Researcher: An arginine on one strand of our target, an endonuclease, meets both an aromatic ring and an acidic side chain from a 63-residue minibinder.

The target sequence is: MMSDNPIGADNQQESLSPEWVVGFVDGEGCFFVGVNRQPTMKVGWQVLPEFRVVQHQRDVALLEQLREFFGCGQITVNHGDRKELRIRGLKELSERVVPFFKANPLRTVKRSSFDCFAEVIRIMQRGDHLTSEGLTRIRELAGRMNRGSQNPQRPYAGSPT

The starting binder is: MSRKEILEALTEFSEKPGFAAADIDEALKENGEISEEQRKEFKKELNKIKAKAFKILEMFLAL

A model of the two together, with the target as the first chain:
Amino acid sequence: MMSDNPIGADNQQESLSPEWVVGFVDGEGCFFVGVNRQPTMKVGWQVLPEFRVVQHQRDVALLEQLREFFGCGQITVNHGDRKELRIRGLKELSERVVPFFKANPLRTVKRSSFDCFAEVIRIMQRGDHLTSEGLTRIRELAGRMNRGSQNPQRPYAGSPT
Amino acid sequence: MSRKEILEALTEFSEKPGFAAADIDEALKENGEISEEQRKEFKKELNKIKAKAFKILEMFLAL
């Protein structure tokens, strides 16, 4: 007999299914890797990874459901009448976002963007983003992600160098 | 606590000022009531916090 426990912490409220989340993120999700100038680091750059979902403010309730689904993130103004859910930084991305999409693969071209993103997270988990070689690899991966279909928002990444 | 876990914790610590500085700068630009001179003053102080967080990470890497 399988357990009666549903996915999620509170089965008295609306919850998203994993399959629905995969389909939605295939259409509306954005995996992003910022590479920002930071001269005080030896490599001169800070890697700031982020997962974002942007919706019109009329659909902010969906962003709240996604935040509850992942158990983390912040909802803020994106630009104008749009809001976004942001899940950012190595800890939450490596613990919540990456494992979910590895277990529940995306189905569009966005899967290849996710694969590059997950490899960036893996490089960062080893500390290799703090080396010139690792940073070069991260820039290559970020460049491949940008060739995919993603929302053009305020990017953290600078020009490739 | 392992070396890997310490590195992850210090990386997480260093990320927070980076994200916060970018978010605050964008919010100040969009506010409309804050002058460019005031925004630059906030950015300068936030950059000092970023630098201290990175110094702690670098101290660990030098071990």

How do they fit together?

Modeller: Every structure and binding outcome here is a computed prediction, not an experimental measurement. That arginine is the target's Arg88, which meets Phe19 and Asp23 on the binder's first helix. The second helix lies against the target's Gln38 to Met41 loop and Leu130. Each round mutates the incumbent, the best binder so far.

Researcher: Would you expect p.Asp23Phe with p.Glu30Thr to bind less well than the starting design?

Modeller: Yes, far weaker binding is predicted, with no reliable pose. Asp23 forms salt bridges with the target's Arg86 and Arg88, which phenylalanine cannot do. Glu30 has no stable contact, so I suspect position 23, though the pair doesn't isolate it.

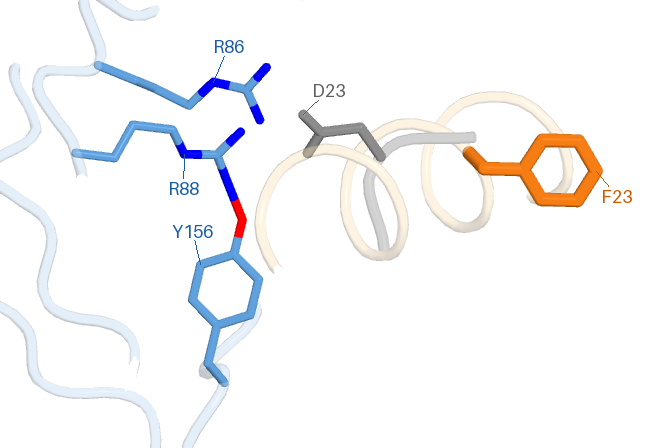
The p.Asp23Phe variant overlaid on the incumbent's pose near target Arg86 and Arg88, with the old side chain gray, the new orange and target residues blue. Throughout, dashed lines are the polar contacts of just the one model drawn; the description keeps to bonds found in a majority of the models.

Researcher: Would switching to p.Glu12Arg with p.Phe19Leu improve our hit?

Modeller: No, it's a large predicted setback, and the placement becomes uncertain. Glu12 rests against the target's Lys91, which arginine might repel. Phe19 packs against target Leu48, Arg88, Gly89 and Tyr156, a surface the smaller leucine may cover poorly. Either could be responsible.

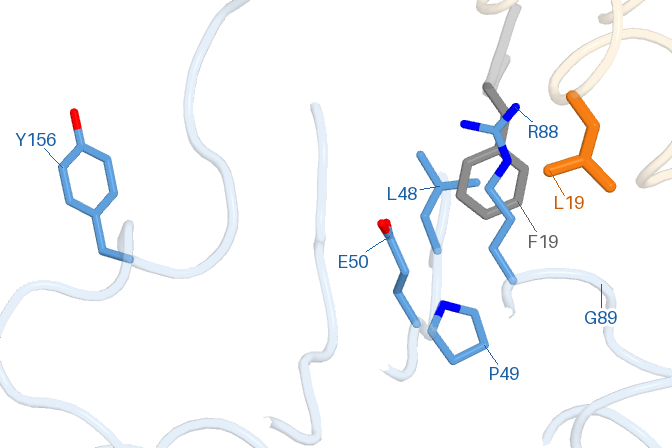
The p.Phe19Leu site with target Leu48, Arg88, Gly89 and Tyr156.

Researcher: Does p.Gly18Ala make the binder less effective?

Modeller: No, it's about equally effective in the model. Gly18 only grazes the target's Gln46 and Leu48. Alanine's methyl settles against Leu48, and the binder's Ser14 gains a hydrogen bond to Gln46. The methyl seems to fit without adding much, so glycine stays.

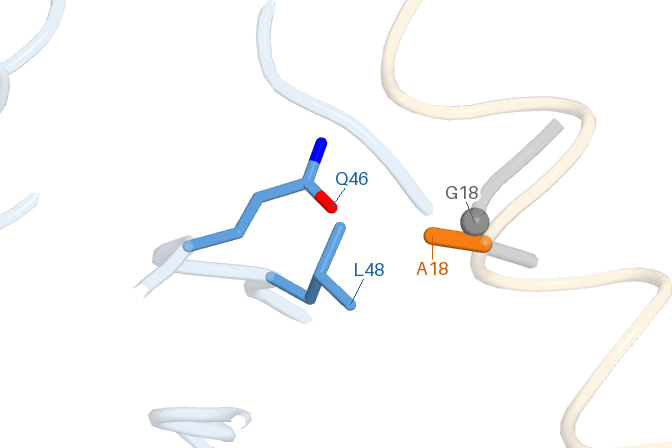
The p.Gly18Ala site with target Gln46 and Leu48.

Researcher: Describe how p.Asp23Val binds compared with the incumbent.

Modeller: Far more weakly, by prediction, and without a dependable pose. This time position 23 changes alone. Valine offers no charge to the target's Arg86 and Arg88, and its branched side chain suits helices poorly. I infer that the salt bridges anchor the binder.

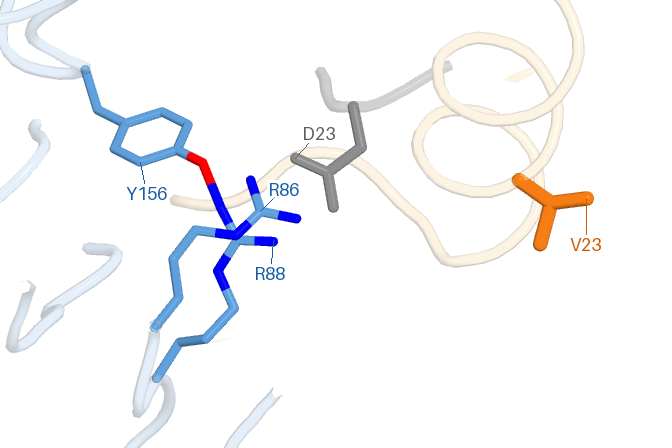
The p.Asp23Val variant overlaid on the incumbent's pose near target Arg86 and Arg88.

Researcher: Does p.Asp23Met with p.Glu58Ser improve or worsen binding?

Modeller: It greatly worsens predicted binding, leaving the pose unresolved. Methionine is flexible and comfortable in a helix, but it cannot pair with arginine as a carboxylate does. Glu58 merely brushes the target's Thr40, Met41 and Lys42, so the lost aspartate is the likelier cause.

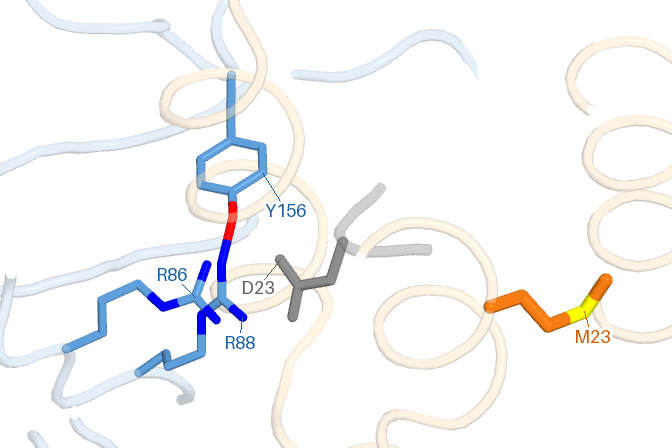
The p.Asp23Met variant overlaid on the incumbent's pose near target Arg86 and Arg88.

Researcher: Would you anticipate weaker binding from p.Gly18Leu with p.Phe19Leu?

Modeller: Yes, plainly weaker binding is anticipated, with no trustworthy pose. Leucine at 18 might crowd the target's Gln46 and Leu48, where alanine fits. Both variants carrying Leu19 fare badly, suggesting the ring matters, but neither changes it alone.

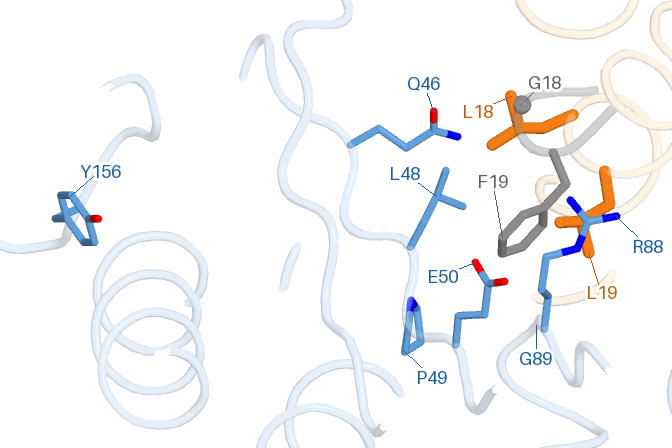
The p.Gly18Leu and p.Phe19Leu sites with target Gln46, Leu48, Arg88 and Tyr156.

Researcher: Would p.Glu12Phe with p.Asp23Ala be an upgrade?

Modeller: No, the model predicts a severe setback and cannot place the binder confidently. The acids beside the target's Lys91 and its arginine pair both disappear. Alanine is too small to clash, which points toward missing charge, although Phe12 may contribute.

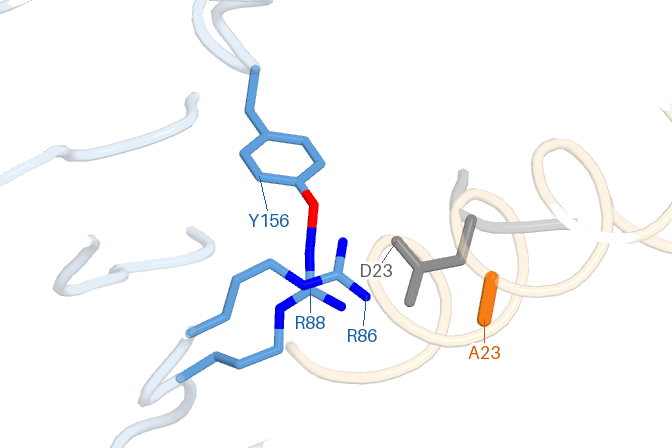
The p.Asp23Ala variant overlaid on the incumbent's pose near target Arg86 and Arg88.

Researcher: Does p.Asp23Gln with p.Leu61Val render the binder less effective?

Modeller: Yes, it's predicted to be less effective, though the drop is smaller than for the earlier position 23 variants. The pose is again uncertain. Glutamine can hydrogen-bond but lacks charge, and valine shortens the side chain resting on the target's Leu130. Their effects can't be separated.

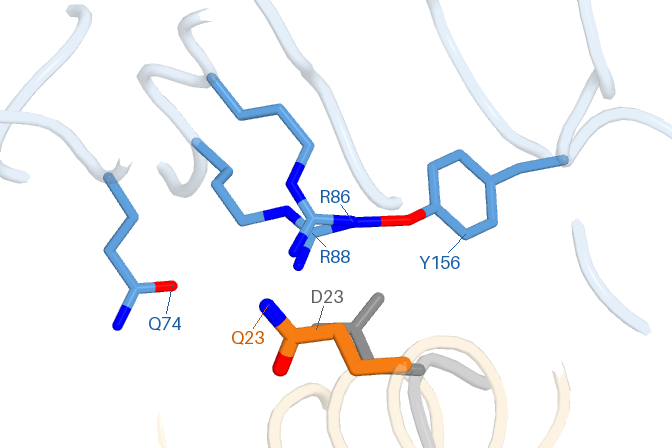
The p.Asp23Gln variant overlaid on the incumbent's pose near target Gln74, Arg86 and Arg88.

Researcher: How does p.Ala22Ser compare with the incumbent?

Modeller: Its modelled binding is about the same. Ala22 only skims the target's Tyr156, and serine finds no lasting partner. Apparently there is little contact to lose, and the hydroxyl adds nothing.

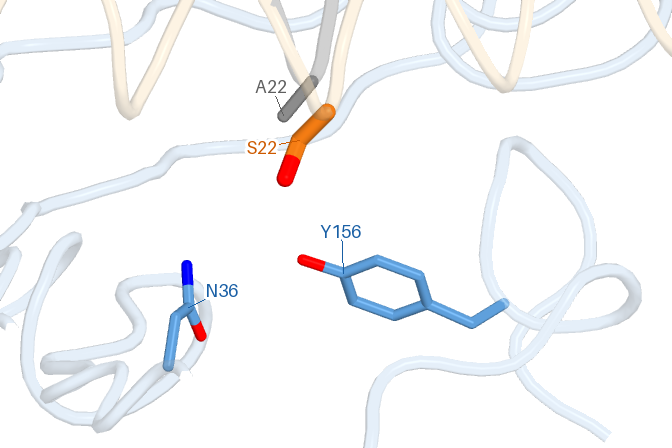
The p.Ala22Ser site with target Asn36 and Tyr156.

Researcher: Can you tell whether p.Glu12Asp helps or hurts?

Modeller: Neither; it's computed to be neutral. Aspartate still lies against the target's Lys91, and the binder's Lys50 picks up a hydrogen bond to target Gln38. With the charge preserved, length seems unimportant. The starting design remains the incumbent.

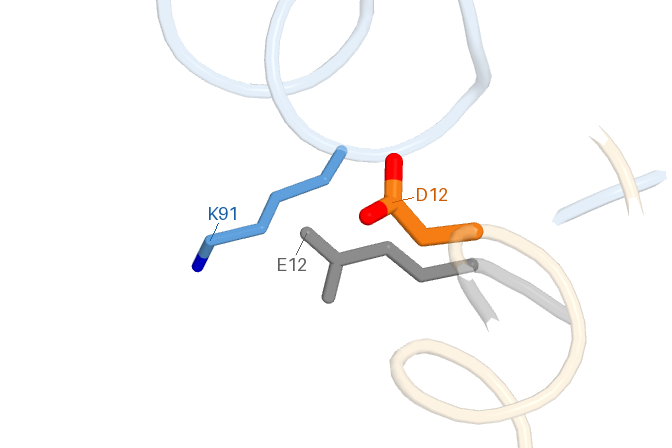
The p.Glu12Asp site with target Lys91.

Researcher: Should we expect p.Thr11Ile with p.Ala22Ile to bind less well?

Modeller: No, we should expect better binding. Ile11 keeps threonine's contact with the target's Leu90 and also reaches His129. Ile22 lightly touches target Asn36 and Leu48 instead of Tyr156, while binder Lys50 hydrogen-bonds to target Gln38. Extra nonpolar surface plausibly helps, but neither mutation earns the credit alone. Both are carried into the new incumbent.

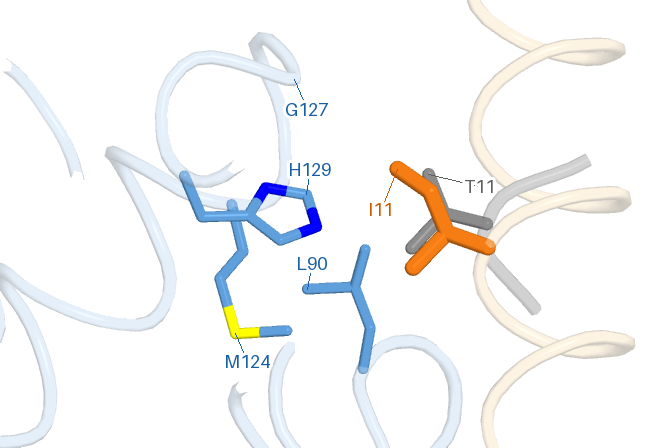
The p.Thr11Ile site with target Leu90, Met124 and His129.

Researcher: Would adding p.Glu26Asn improve our hit?

Modeller: No, it's predicted to be a lateral move. Glu26 pairs with the target's Arg154 in the starting design but has no stable partner in this incumbent. Asparagine just grazes target Ala157, so the charge appears dispensable by now.

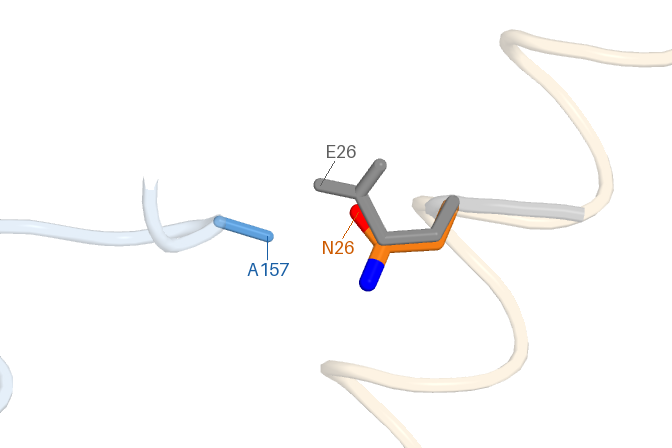
The p.Glu26Asn site with target Ala157.

Researcher: Is the binder less effective with p.Ile22Val and p.Leu57Phe?

Modeller: Yes, plainly so in the prediction. Valine keeps a faint touch on the target's Asn36 but loses Leu48. Phe57 sits on target Leu130 as leucine does, while binder Phe54 loses its packing against target Gln38. Either the shorter side chain at 22 or the bulkier one at 57 could loosen the fit.

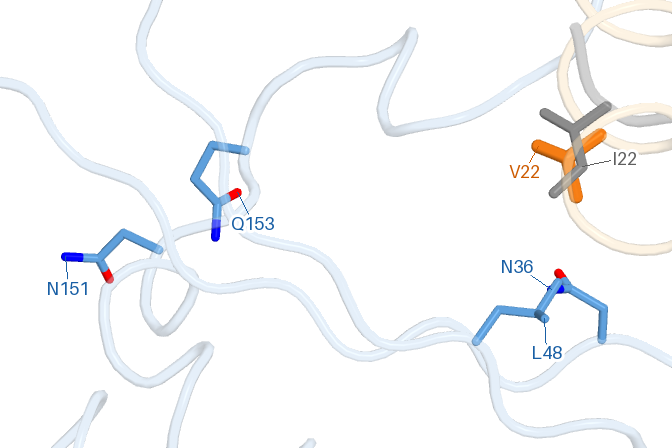
The p.Ile22Val site with target Asn36, Leu48, Asn151 and Gln153.

Researcher: Describe how p.Phe54Ala binds relative to the incumbent.

Modeller: It's predicted to bind more tightly. Phe54 packs against the target's Gln38, Met41 and Gln46; alanine keeps Gln38 and Met41 and trades Gln46 for Thr40. Binder Glu58 now packs on Met41 too. There are losses: Ile11 leaves target Leu90, Ala51 eases off Thr40, and Lys50 drops its hydrogen bond to Gln38. My inference is that removing the ring lets the second helix sit better against this loop. This variant becomes the incumbent.

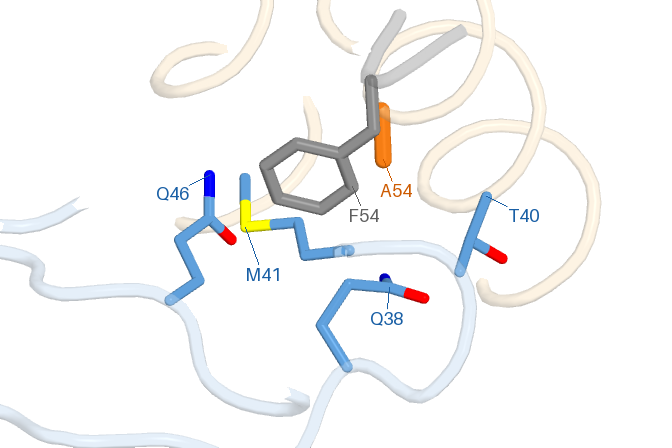
The p.Phe54Ala site with target Gln38, Thr40, Met41 and Gln46.

Researcher: Does p.Phe42Ile improve or worsen binding?

Modeller: Neither, according to the model. The binder's position 42 makes no sustained target contact with either side chain, so this exchange of hydrophobic residues probably goes unfelt at the interface.

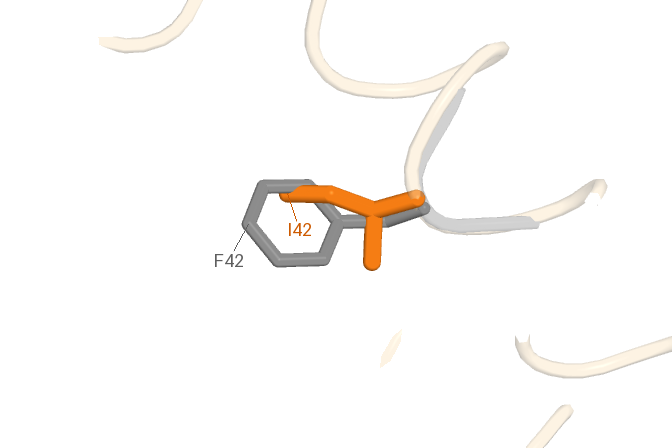
The p.Phe42Ile site, with no target residue close enough to draw.

Researcher: Would you anticipate weaker binding from p.Asp23Tyr?

Modeller: Yes, much weaker binding is anticipated. Tyrosine packs against the target's Arg86, but the salt bridges to Arg86 and Arg88 are gone. The second helix's contacts also shift: Lys50 and Ala51 pack on target Gln38 and Thr40, while Ala54 loses Thr40. A ring against arginine seems a poor substitute for an opposite charge.

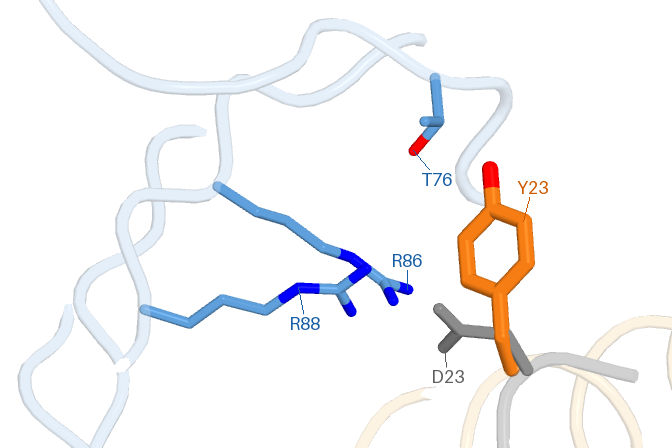
The p.Asp23Tyr site with target Thr76, Arg86 and Arg88.

Researcher: Would p.Glu26Asn with p.Glu58Asn give us a better hit?

Modeller: No, the prediction is a sideways step. Position 26 loses only a glancing contact with the target's Tyr156. Glu58 packs on target Met41 and Lys42 and hydrogen-bonds to the Lys42 backbone, whereas Asn58 bonds to the Thr40 backbone. The new bond may compensate for the old.

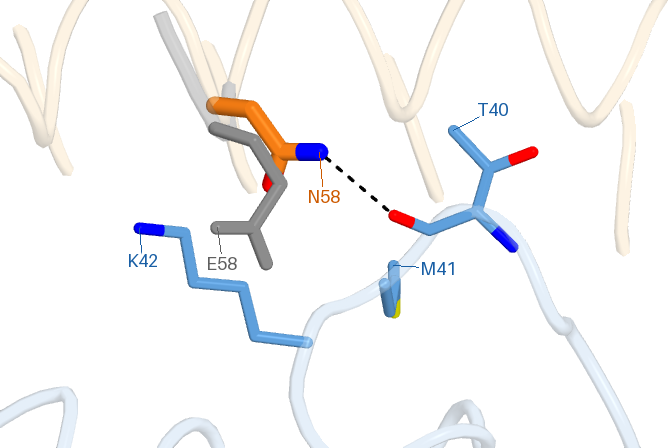
The p.Glu58Asn site with target Thr40, Met41 and Lys42.

Researcher: Does p.Gly18Ala with p.Glu58Asn make the binder less effective?

Modeller: No, its computed binding is comparable. Ala18 again meets the target's Leu48, binder Ser14 gains its hydrogen bond to target Gln46, and Asn58 again finds the Thr40 backbone. This supports the idea that position 58 can do without a charge.

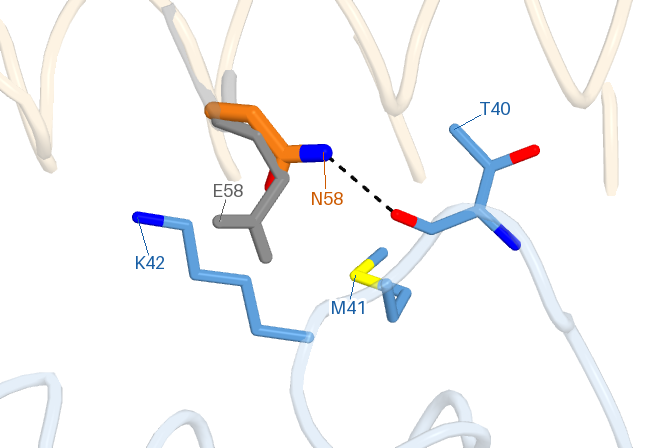
The p.Glu58Asn site in the variant also carrying p.Gly18Ala, with target Thr40, Met41 and Lys42.

Researcher: How does p.Lys50Arg with p.Ala51Glu bind?

Modeller: Much as the incumbent does, in the model. Lys50 only brushes the target's Arg37, Gln38 and Gln46, whereas arginine hydrogen-bonds to Gln46 and the Arg37 backbone. Glu51, like alanine, hardly meets target Gln38 and Thr40. The contacts don't explain why the added bonds bring no gain.

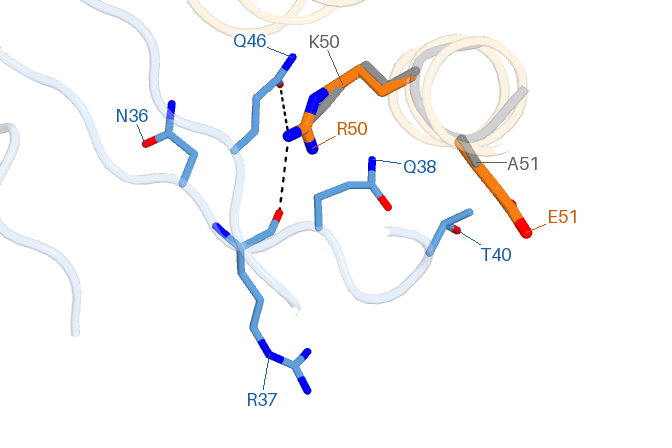
The p.Lys50Arg and p.Ala51Glu sites with target Arg37, Gln38, Thr40 and Gln46.

Researcher: Which design comes out best overall?

Modeller: The one carrying p.Thr11Ile, p.Ala22Ile and p.Phe54Ala. It's predicted to bind far better than the starting design, with a confidently modelled interface.

Its sequence is: MSRKEILEALIEFSEKPGFAAIDIDEALKENGEISEEQRKEFKKELNKIKAKAAKILEMFLAL

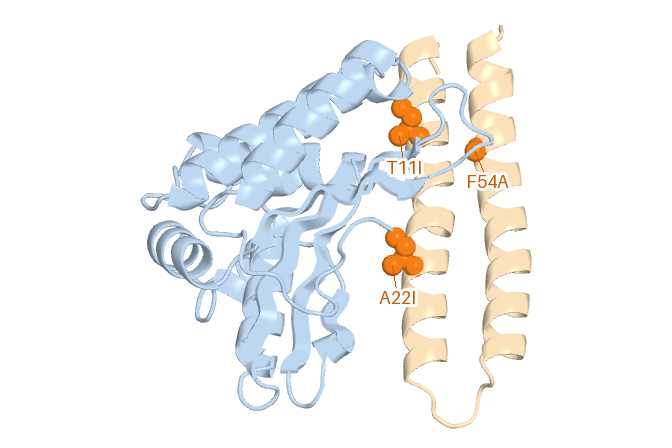
The whole final complex, with the target pale blue, the binder pale orange and side chains that differ from the start as orange spheres.

Researcher: What does this target want from a binder?

Modeller: The predictions most clearly favor aspartate at binder position 23, facing the target's Arg86 and Arg88. They support keeping Phe19 against target Leu48 and Arg88, and an acid at 12 beside Lys91, though the evidence for needing either comes from paired mutations. Binder Ser14 and Glu15 hydrogen-bond with target Gln46 and the Leu90 backbone, but are never varied. Isoleucines at 11 and 22 are favored together.

On the second helix, the predictions prefer a small alanine at 54 against the target's Gln38, Thr40 and Met41. Position 58 accepts glutamate or asparagine, each bonding to that loop's backbone, and nothing argues for replacing the leucines at 57 and 61 near target Leu130. Avoid an uncharged residue at 23 or a return to phenylalanine at 54, and be wary of anything larger than alanine at 18.